Editing a minibinder against a CBS domain-containing protein

The target is a CBS domain-containing protein from Chloroflexota.

Target sequence: MIARDIMTHKVCTIRPEASAQEAAQLLDEKRISGLPVVNENGNIIGIITEADIISKVDREGLHVSDIMSHEIISVSEETPVSEIALLLTQRKIKRVPVVQDDKLVGIVSRADIVHAVAQGHLIIRPW

Starting binder sequence: SEREERERKLREMKKELFKEAQKRLKATMQHPAWKEGNLFGLGPFDKQLDSFMDKLVEYLKLH

Co-folded model of the target and the binder:
């Protein structure tokens, strides 16, 4: 079982030219702690979090591109769910973007893993 | 044998993980925001997801 099998396809994202205020409102509205930043071609170029906004917002006119993190922890569609579970736990993160050919194609959360296990789809470890 | 005992332990761990996942899924179905998908792990359920993920990782390390 791989990321493509369990991932959420409709991912809430934000553009790099959006304001820090727009990012904060979207995070609050969706009740999430981070957003993938995508360009007009659908390529993931960063991650913006609530912590990034809080730590860097003290000036008028900041854009997402000014404050986003460029280090992107992601997986591919072919990544085994067992590796995703380890990654989420080791890095202490709740969700991870699924990226294929530099394009954001989905997201895997701890909830997606719980759902897969509840459906009887336990992951066999690679040998 | 050691192999047979390991297999029995893994089978029991798998059974417990399945039951716990179903329990958590049922609890989140009663939460007002569960249908939106992205809210499944938010709020009071996040602590319970930490416990589930720890148990799942333990199972995966032994399997």
């Amino acid at each position: 079982m791989i990321a493509r099998d369990i991932m959420t396809h409709k991912v809430c994202t934000i553009r790099p030219e959006a304001s820090a205020q727009e990012a904060a409102q979207l995070l609050d509205e969706k009740r999430i702690s981070g957003l993938p930043v995508v360009n007009e071609n659908g390529n993931i170029i960063g991650i913006i979090t609530e912590a990034d906004i809080i730590s860097k917002v003290d000036r008028e006119g900041l854009h997402v591109s000014d404050i986003m993190s460029h280090e992107i922890i992601s997986v591919s569609e072919e990544t085994p769910v067992s590796e995703i579970a380890l990654l989420l736990t080791q890095r202490k993160i709740k969700r991870v973007p699924v990226v294929q050919d530099d394009k954001l194609v989905g997201i895997v959360s701890r909830a997606d893993i719980v759902h897969a296990v509840a459906q009887g789809h336990l992951i066999i470890r690679p040998w | 044998s050691e192999r047979e005992e390991r297999e029995r332990k893994l089978r029991e761990m798998k059974k417990e993980l399945f039951k716990e996942a179903q329990k958590r899924l049922k609890a989140t179905m009663q939460h007002p925001a569960w249908k939106e998908g992205n809210l499944f792990g938010l709020g009071p359920f996040d602590k319970q997801l930490d416990s589930f993920m720890d148990k799942l990782v333990e199972y995966l390390k032994l399997h």

Every structure and outcome described here is a model's prediction, and none comes from an experiment.

What does F40E do in a binder loop, where F40 has no reliable contacts because the starting design cannot be placed on the target with confidence?

The design comes out ahead in the prediction and becomes the working design. E40 forms a salt bridge with target R95, hydrogen bonds to the side chain and backbone of target S33, and rests against target K94. A carboxylate probably suits this polar, positively charged patch in a way that a phenyl ring cannot.

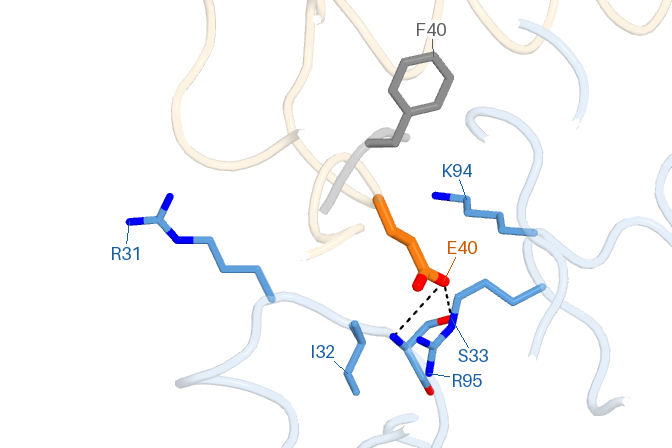
F40E with the old binder laid onto the new pose, showing the old side chain in gray, the new one in orange and target R31, I32, S33, K94 and R95 in blue. Only one of the repeated predictions is pictured each time, with dashes for its possible hydrogen bonds; the text counts only contacts that most of the models share.

How does L60Y fare in the binder's third helix, where the leucine lies against target S82 and L86?

It scores about level with the working design, so L60 stays. The tyrosine keeps target S82 but loses L86, while binder W34 and V57 pick up target H115 and A85, respectively. These changes may roughly cancel.

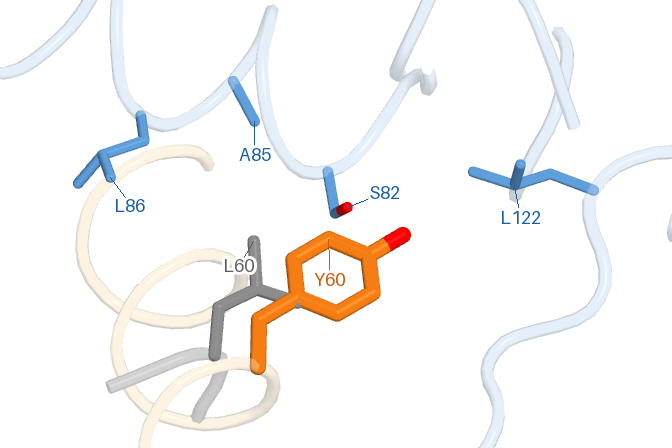
L60Y beside target S82, A85, L86 and L122.

What about L49W, which replaces a third-helix leucine resting on target R110?

This design falls behind in the prediction and is set aside. The binder can no longer be placed reliably, so there are no new contacts to interpret. The tryptophan ring may be too bulky for the space between the helix and the target.

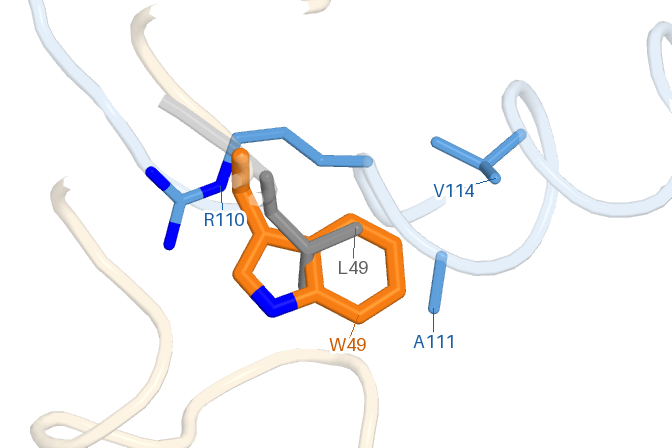
L49W with target R110, A111 and V114.

What happens with L39M, at a binder loop leucine that only grazes target A111?

The prediction hardly moves, and the edit is not kept. The methionine finds no lasting partner, although binder K14 gains a contact with target I124. Exchanging one hydrophobic side chain for another seems to matter little at this edge.

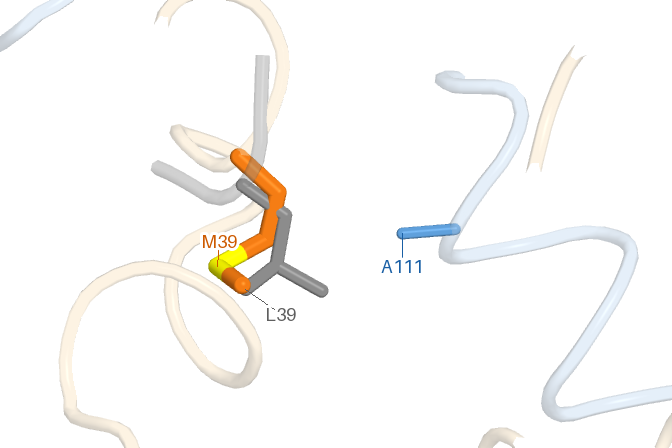
L39M near target A111.

And what does L39K do to that same leucine at the fringe of target A111?

It scores above the working design and is carried forward. The lysine only brushes target A111 and H115, and binder F18 loses its contact with target A118, so the contacts do not explain the gain. Attraction to the nearby acidic target D112 is one possibility, since neither leucine nor methionine could supply it.

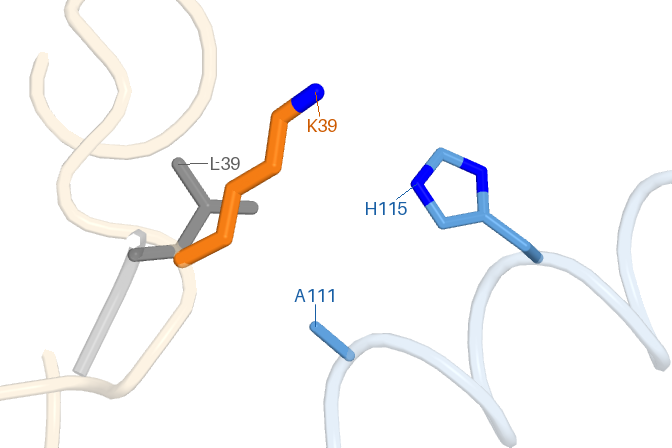
L39K with target A111 and H115.

How does the third helix respond to F52Y, where the phenylalanine sits against target V114 and V117?

The design comes out far behind, and F52 stays. With tyrosine, the model finds no dependable placement for the binder. The only addition is a hydroxyl group, and a likely explanation is that it would be buried against nonpolar side chains that offer neither room nor a hydrogen bond.

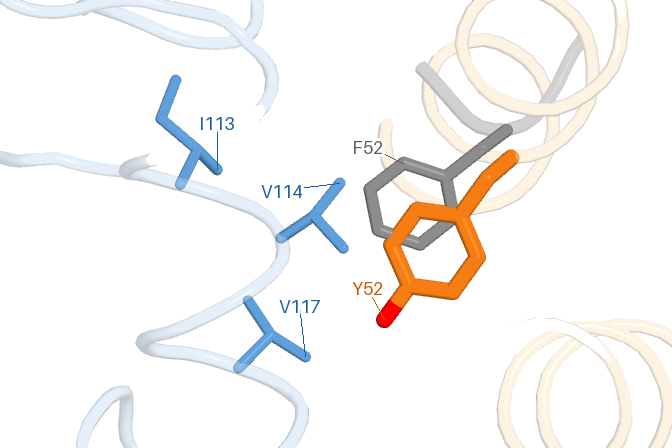
F52Y among target I113, V114 and V117.

What comes of R24L in the binder's first helix, where the arginine has no consistent contact with the target?

The edit puts the design ahead in the prediction and joins the working design. L24 packs against target V114, while binder D46 loses a backbone hydrogen bond with target R110. A leucine plausibly covers the nonpolar valine better than a long, charged arginine does.

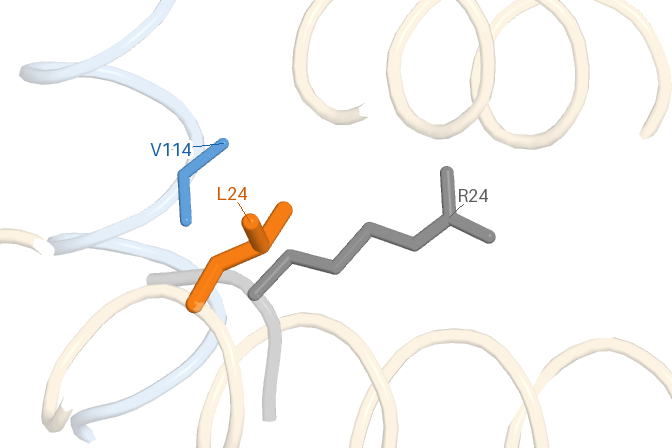
R24L beside target V114, with the old binder laid onto the new pose.

What does K14L/L49S do, given that K14 in the first helix touches target L122 and L49 in the third touches target R110?

The pair scores below the working design, and neither edit is kept. L14 only skims target I124, while S49 still meets target R110. Binder L10 gains target P126 and binder F45 gains target A111 and V114, but binder D46 loses its salt bridge to target R110. That loss, or the smaller side chain at position 49, may be responsible, though the edits cannot be judged separately.

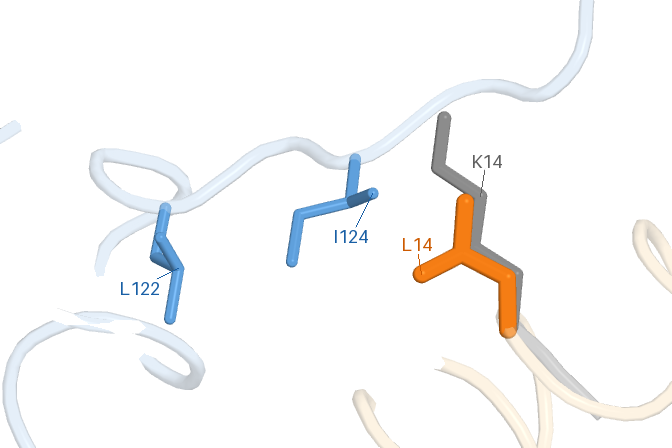
K14L with target L122 and I124.

How does T28M turn out, at a first-helix threonine that hydrogen bonds to target H115?

It comes out ahead, and the working design takes it on. The methionine gives up the hydrogen bond and lies across target A111 and V114. Extending the nonpolar cover beside binder L24 appears to be worth more than a polar contact that water could also provide.

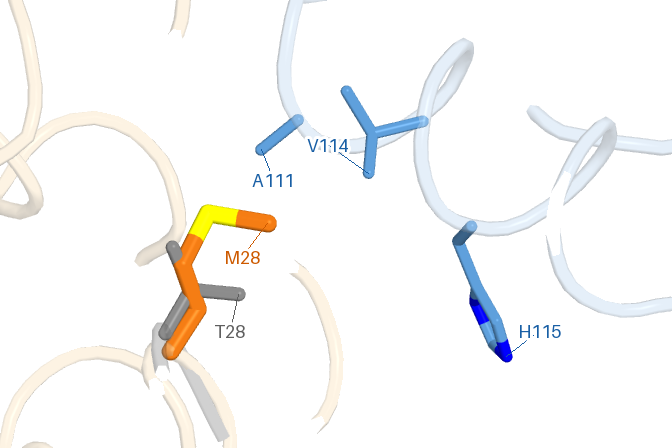
T28M with target A111, V114 and H115.

What is the effect of M53L, where the third-helix methionine reaches target A85, L88, R110 and I113?

The result is essentially a tie, so M53 remains. The leucine holds on to target L88 and R110 but no longer reaches A85 or I113. The site seems to tolerate a shorter hydrophobic side chain, a reminder that fewer contacts need not mean a poorer prediction.

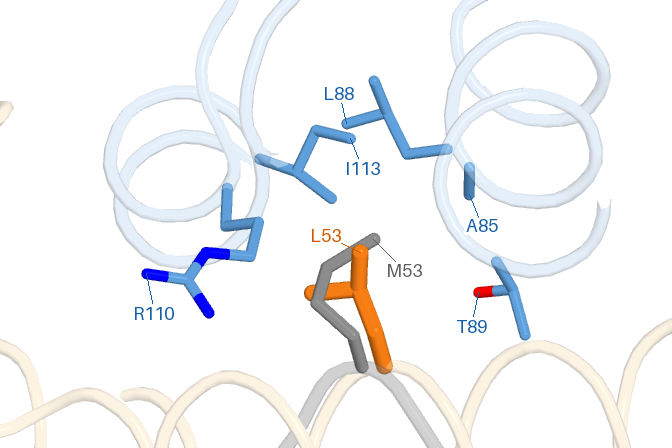
M53L among target A85, L88, T89, R110 and I113.

What about E7I/L42I, where E7 in the first helix has no regular target partner and loop residue L42 just reaches target A111?

The design scores about the same, and both edits are dropped. Neither isoleucine settles against the target. Elsewhere, binder D46 regains its backbone hydrogen bond with target R110, binder L56 meets target L122 and binder Y59 meets target I124, while binder K39 stops packing against target D112. The edited positions probably lie too far out to contribute much.

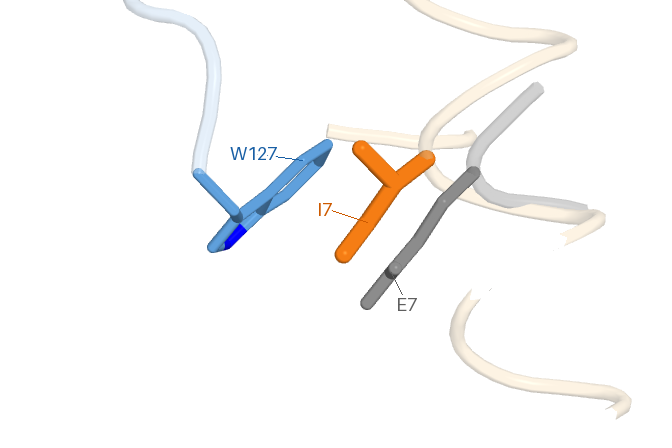
E7I near target W127.

How does L25Y/H63Q fare, with first-helix L25 lying on target H115 and A118, and the terminal H63 lightly touching target R125 and P126?

Together the edits score above the working design, and both are carried forward. Y25 keeps the leucine's partners, and Q63 rests on target I124. The aromatic ring may fit the target histidine better, or the glutamine may seat the binder's tail, but neither edit can be credited alone.

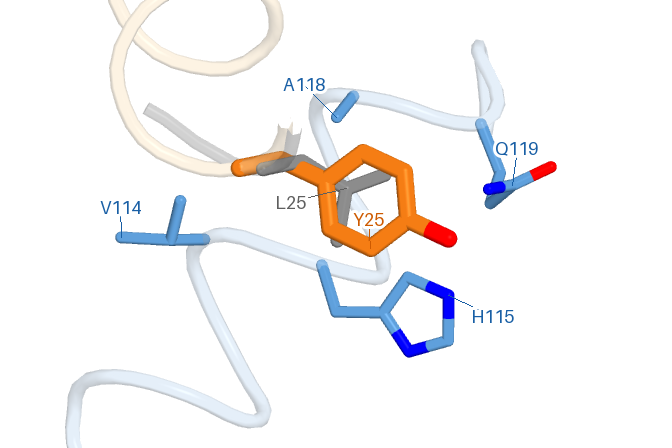
L25Y with target V114, H115, A118 and Q119.

What happens when K15E reverses the charge of a first-helix lysine with no stable target contact?

The prediction is about unchanged, and K15 stays. The glutamate does not engage the target either, which suggests that charge at this position has little bearing on the interface.

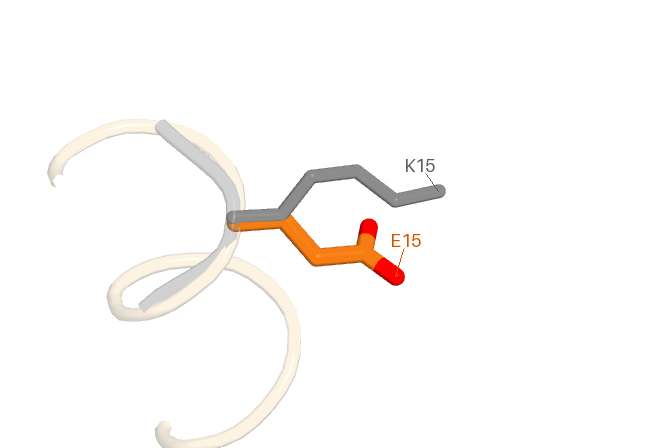
K15E, with no target residue close enough to be drawn.

What does A21V do in the first helix, where the alanine sits against target V117 and A118?

It scores below the working design, so A21 is retained. The valine keeps those partners and adds target V114, and binder Q22 gains a hydrogen bond to the backbone of target A118. However, binder K14 loses target L122, binder F18 loses target G120, and binder N38 loses its hydrogen bond to the backbone of target K30. A branched side chain in this tight spot may shift the binder enough to disturb distant contacts.

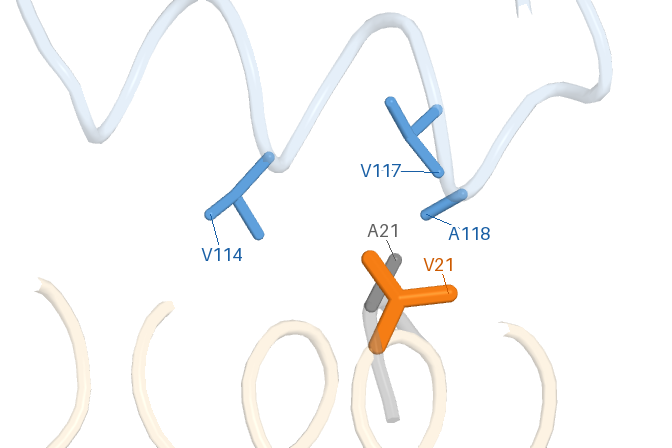
A21V with target V114, V117 and A118.

What comes of E40K/D46A, when loop residue E40 engages target I32, S33 and R95, and third-helix D46 forms salt bridges with target K94 and R110?

The design comes out behind, and both acidic residues stay. K40 lies against target R31 and I32 and pairs with target E50, while A46 scarcely reaches target R110. The original salt bridges disappear, and binder W34, N38 and K39 lose their respective contacts with target H115, K30 and A111. Removing negative charge from a basic patch is the likely cost, though each edit's share is unknown.

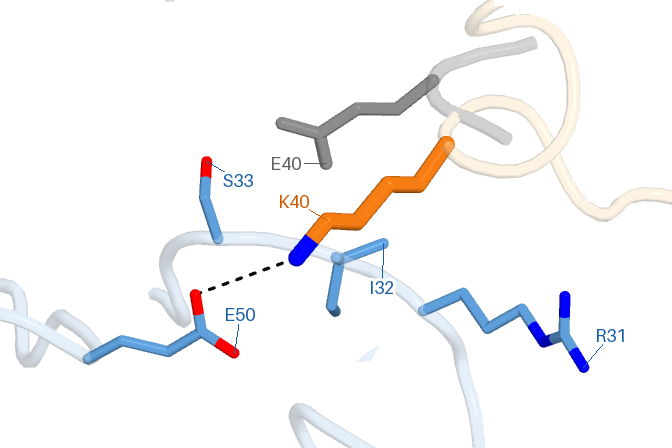
E40K near target R31, I32, S33 and E50, with the old binder laid onto the new pose.

How does L24M compare, at the first-helix leucine that covers target V114?

It finishes about even with the working design, which keeps L24. The methionine covers the same valine, so the position appears to want nonpolar character more than one exact shape.

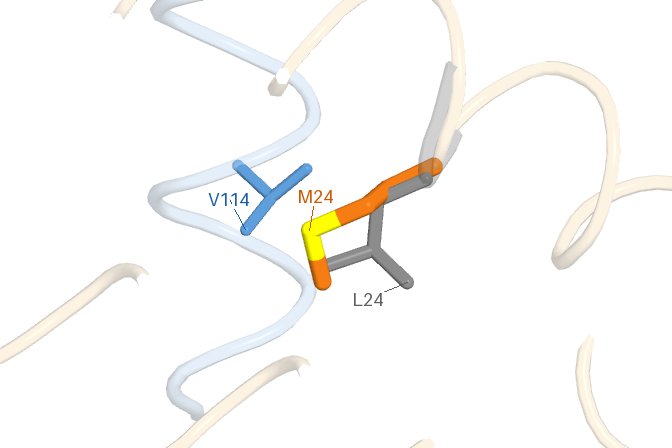
L24M beside target V114.

And what does M28R do to the first-helix methionine lying across target A111 and V114?

The prediction puts it behind, and M28 stays. The arginine makes only glancing contact with target A111 and leaves target V114. Binder W34, N38 and K39 again lose their respective contacts with target H115, K30 and A111. A charged tip probably fits this nonpolar surface poorly and may unsettle the neighboring binder helix and loop.

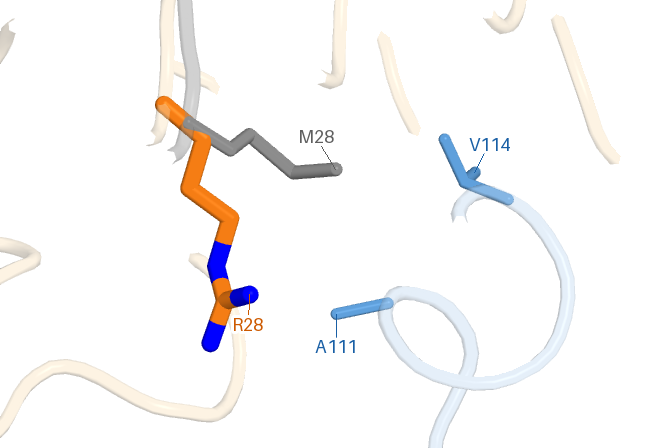
M28R with target A111 and V114.

Which design stands highest overall?

It is the one carrying R24L/L25Y/T28M/L39K/F40E/H63Q, which scores far above the starting design and has a confidently predicted interface.

Final binder sequence: SEREERERKLREMKKELFKEAQKLYKAMMQHPAWKEGNKEGLGPFDKQLDSFMDKLVEYLKLQ

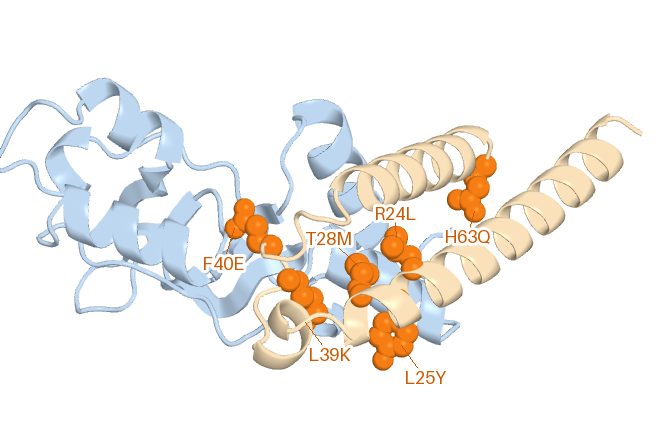
The whole final complex, with the target in pale blue, the binder in pale orange and the side chains that differ from the start as orange spheres.

What does this target want from a binder?

The predictions favor close, largely nonpolar cover of the target helix running from R110 to A118. On the binder, that means a small alanine at 21, leucine or methionine at 24, methionine at 28, leucine at 49 and phenylalanine at 52. Binder Y25 and W34 lie against target H115, and methionine or leucine at binder position 53 reaches target L88.

They also favor matching charges beside that core. Binder E40 meets target S33 and R95, binder D46 pairs with target K94 and R110, and binder D50 also pairs with target R110. Lysine is preferred at binder position 39, where in the final model it forms a salt bridge with target D112 and a hydrogen bond to target T8.

The predictions argue against extra bulk at binder positions 21 and 49, arginine at 28, losing the acids at 40 and 46 together and, most strongly, tyrosine in place of phenylalanine at 52.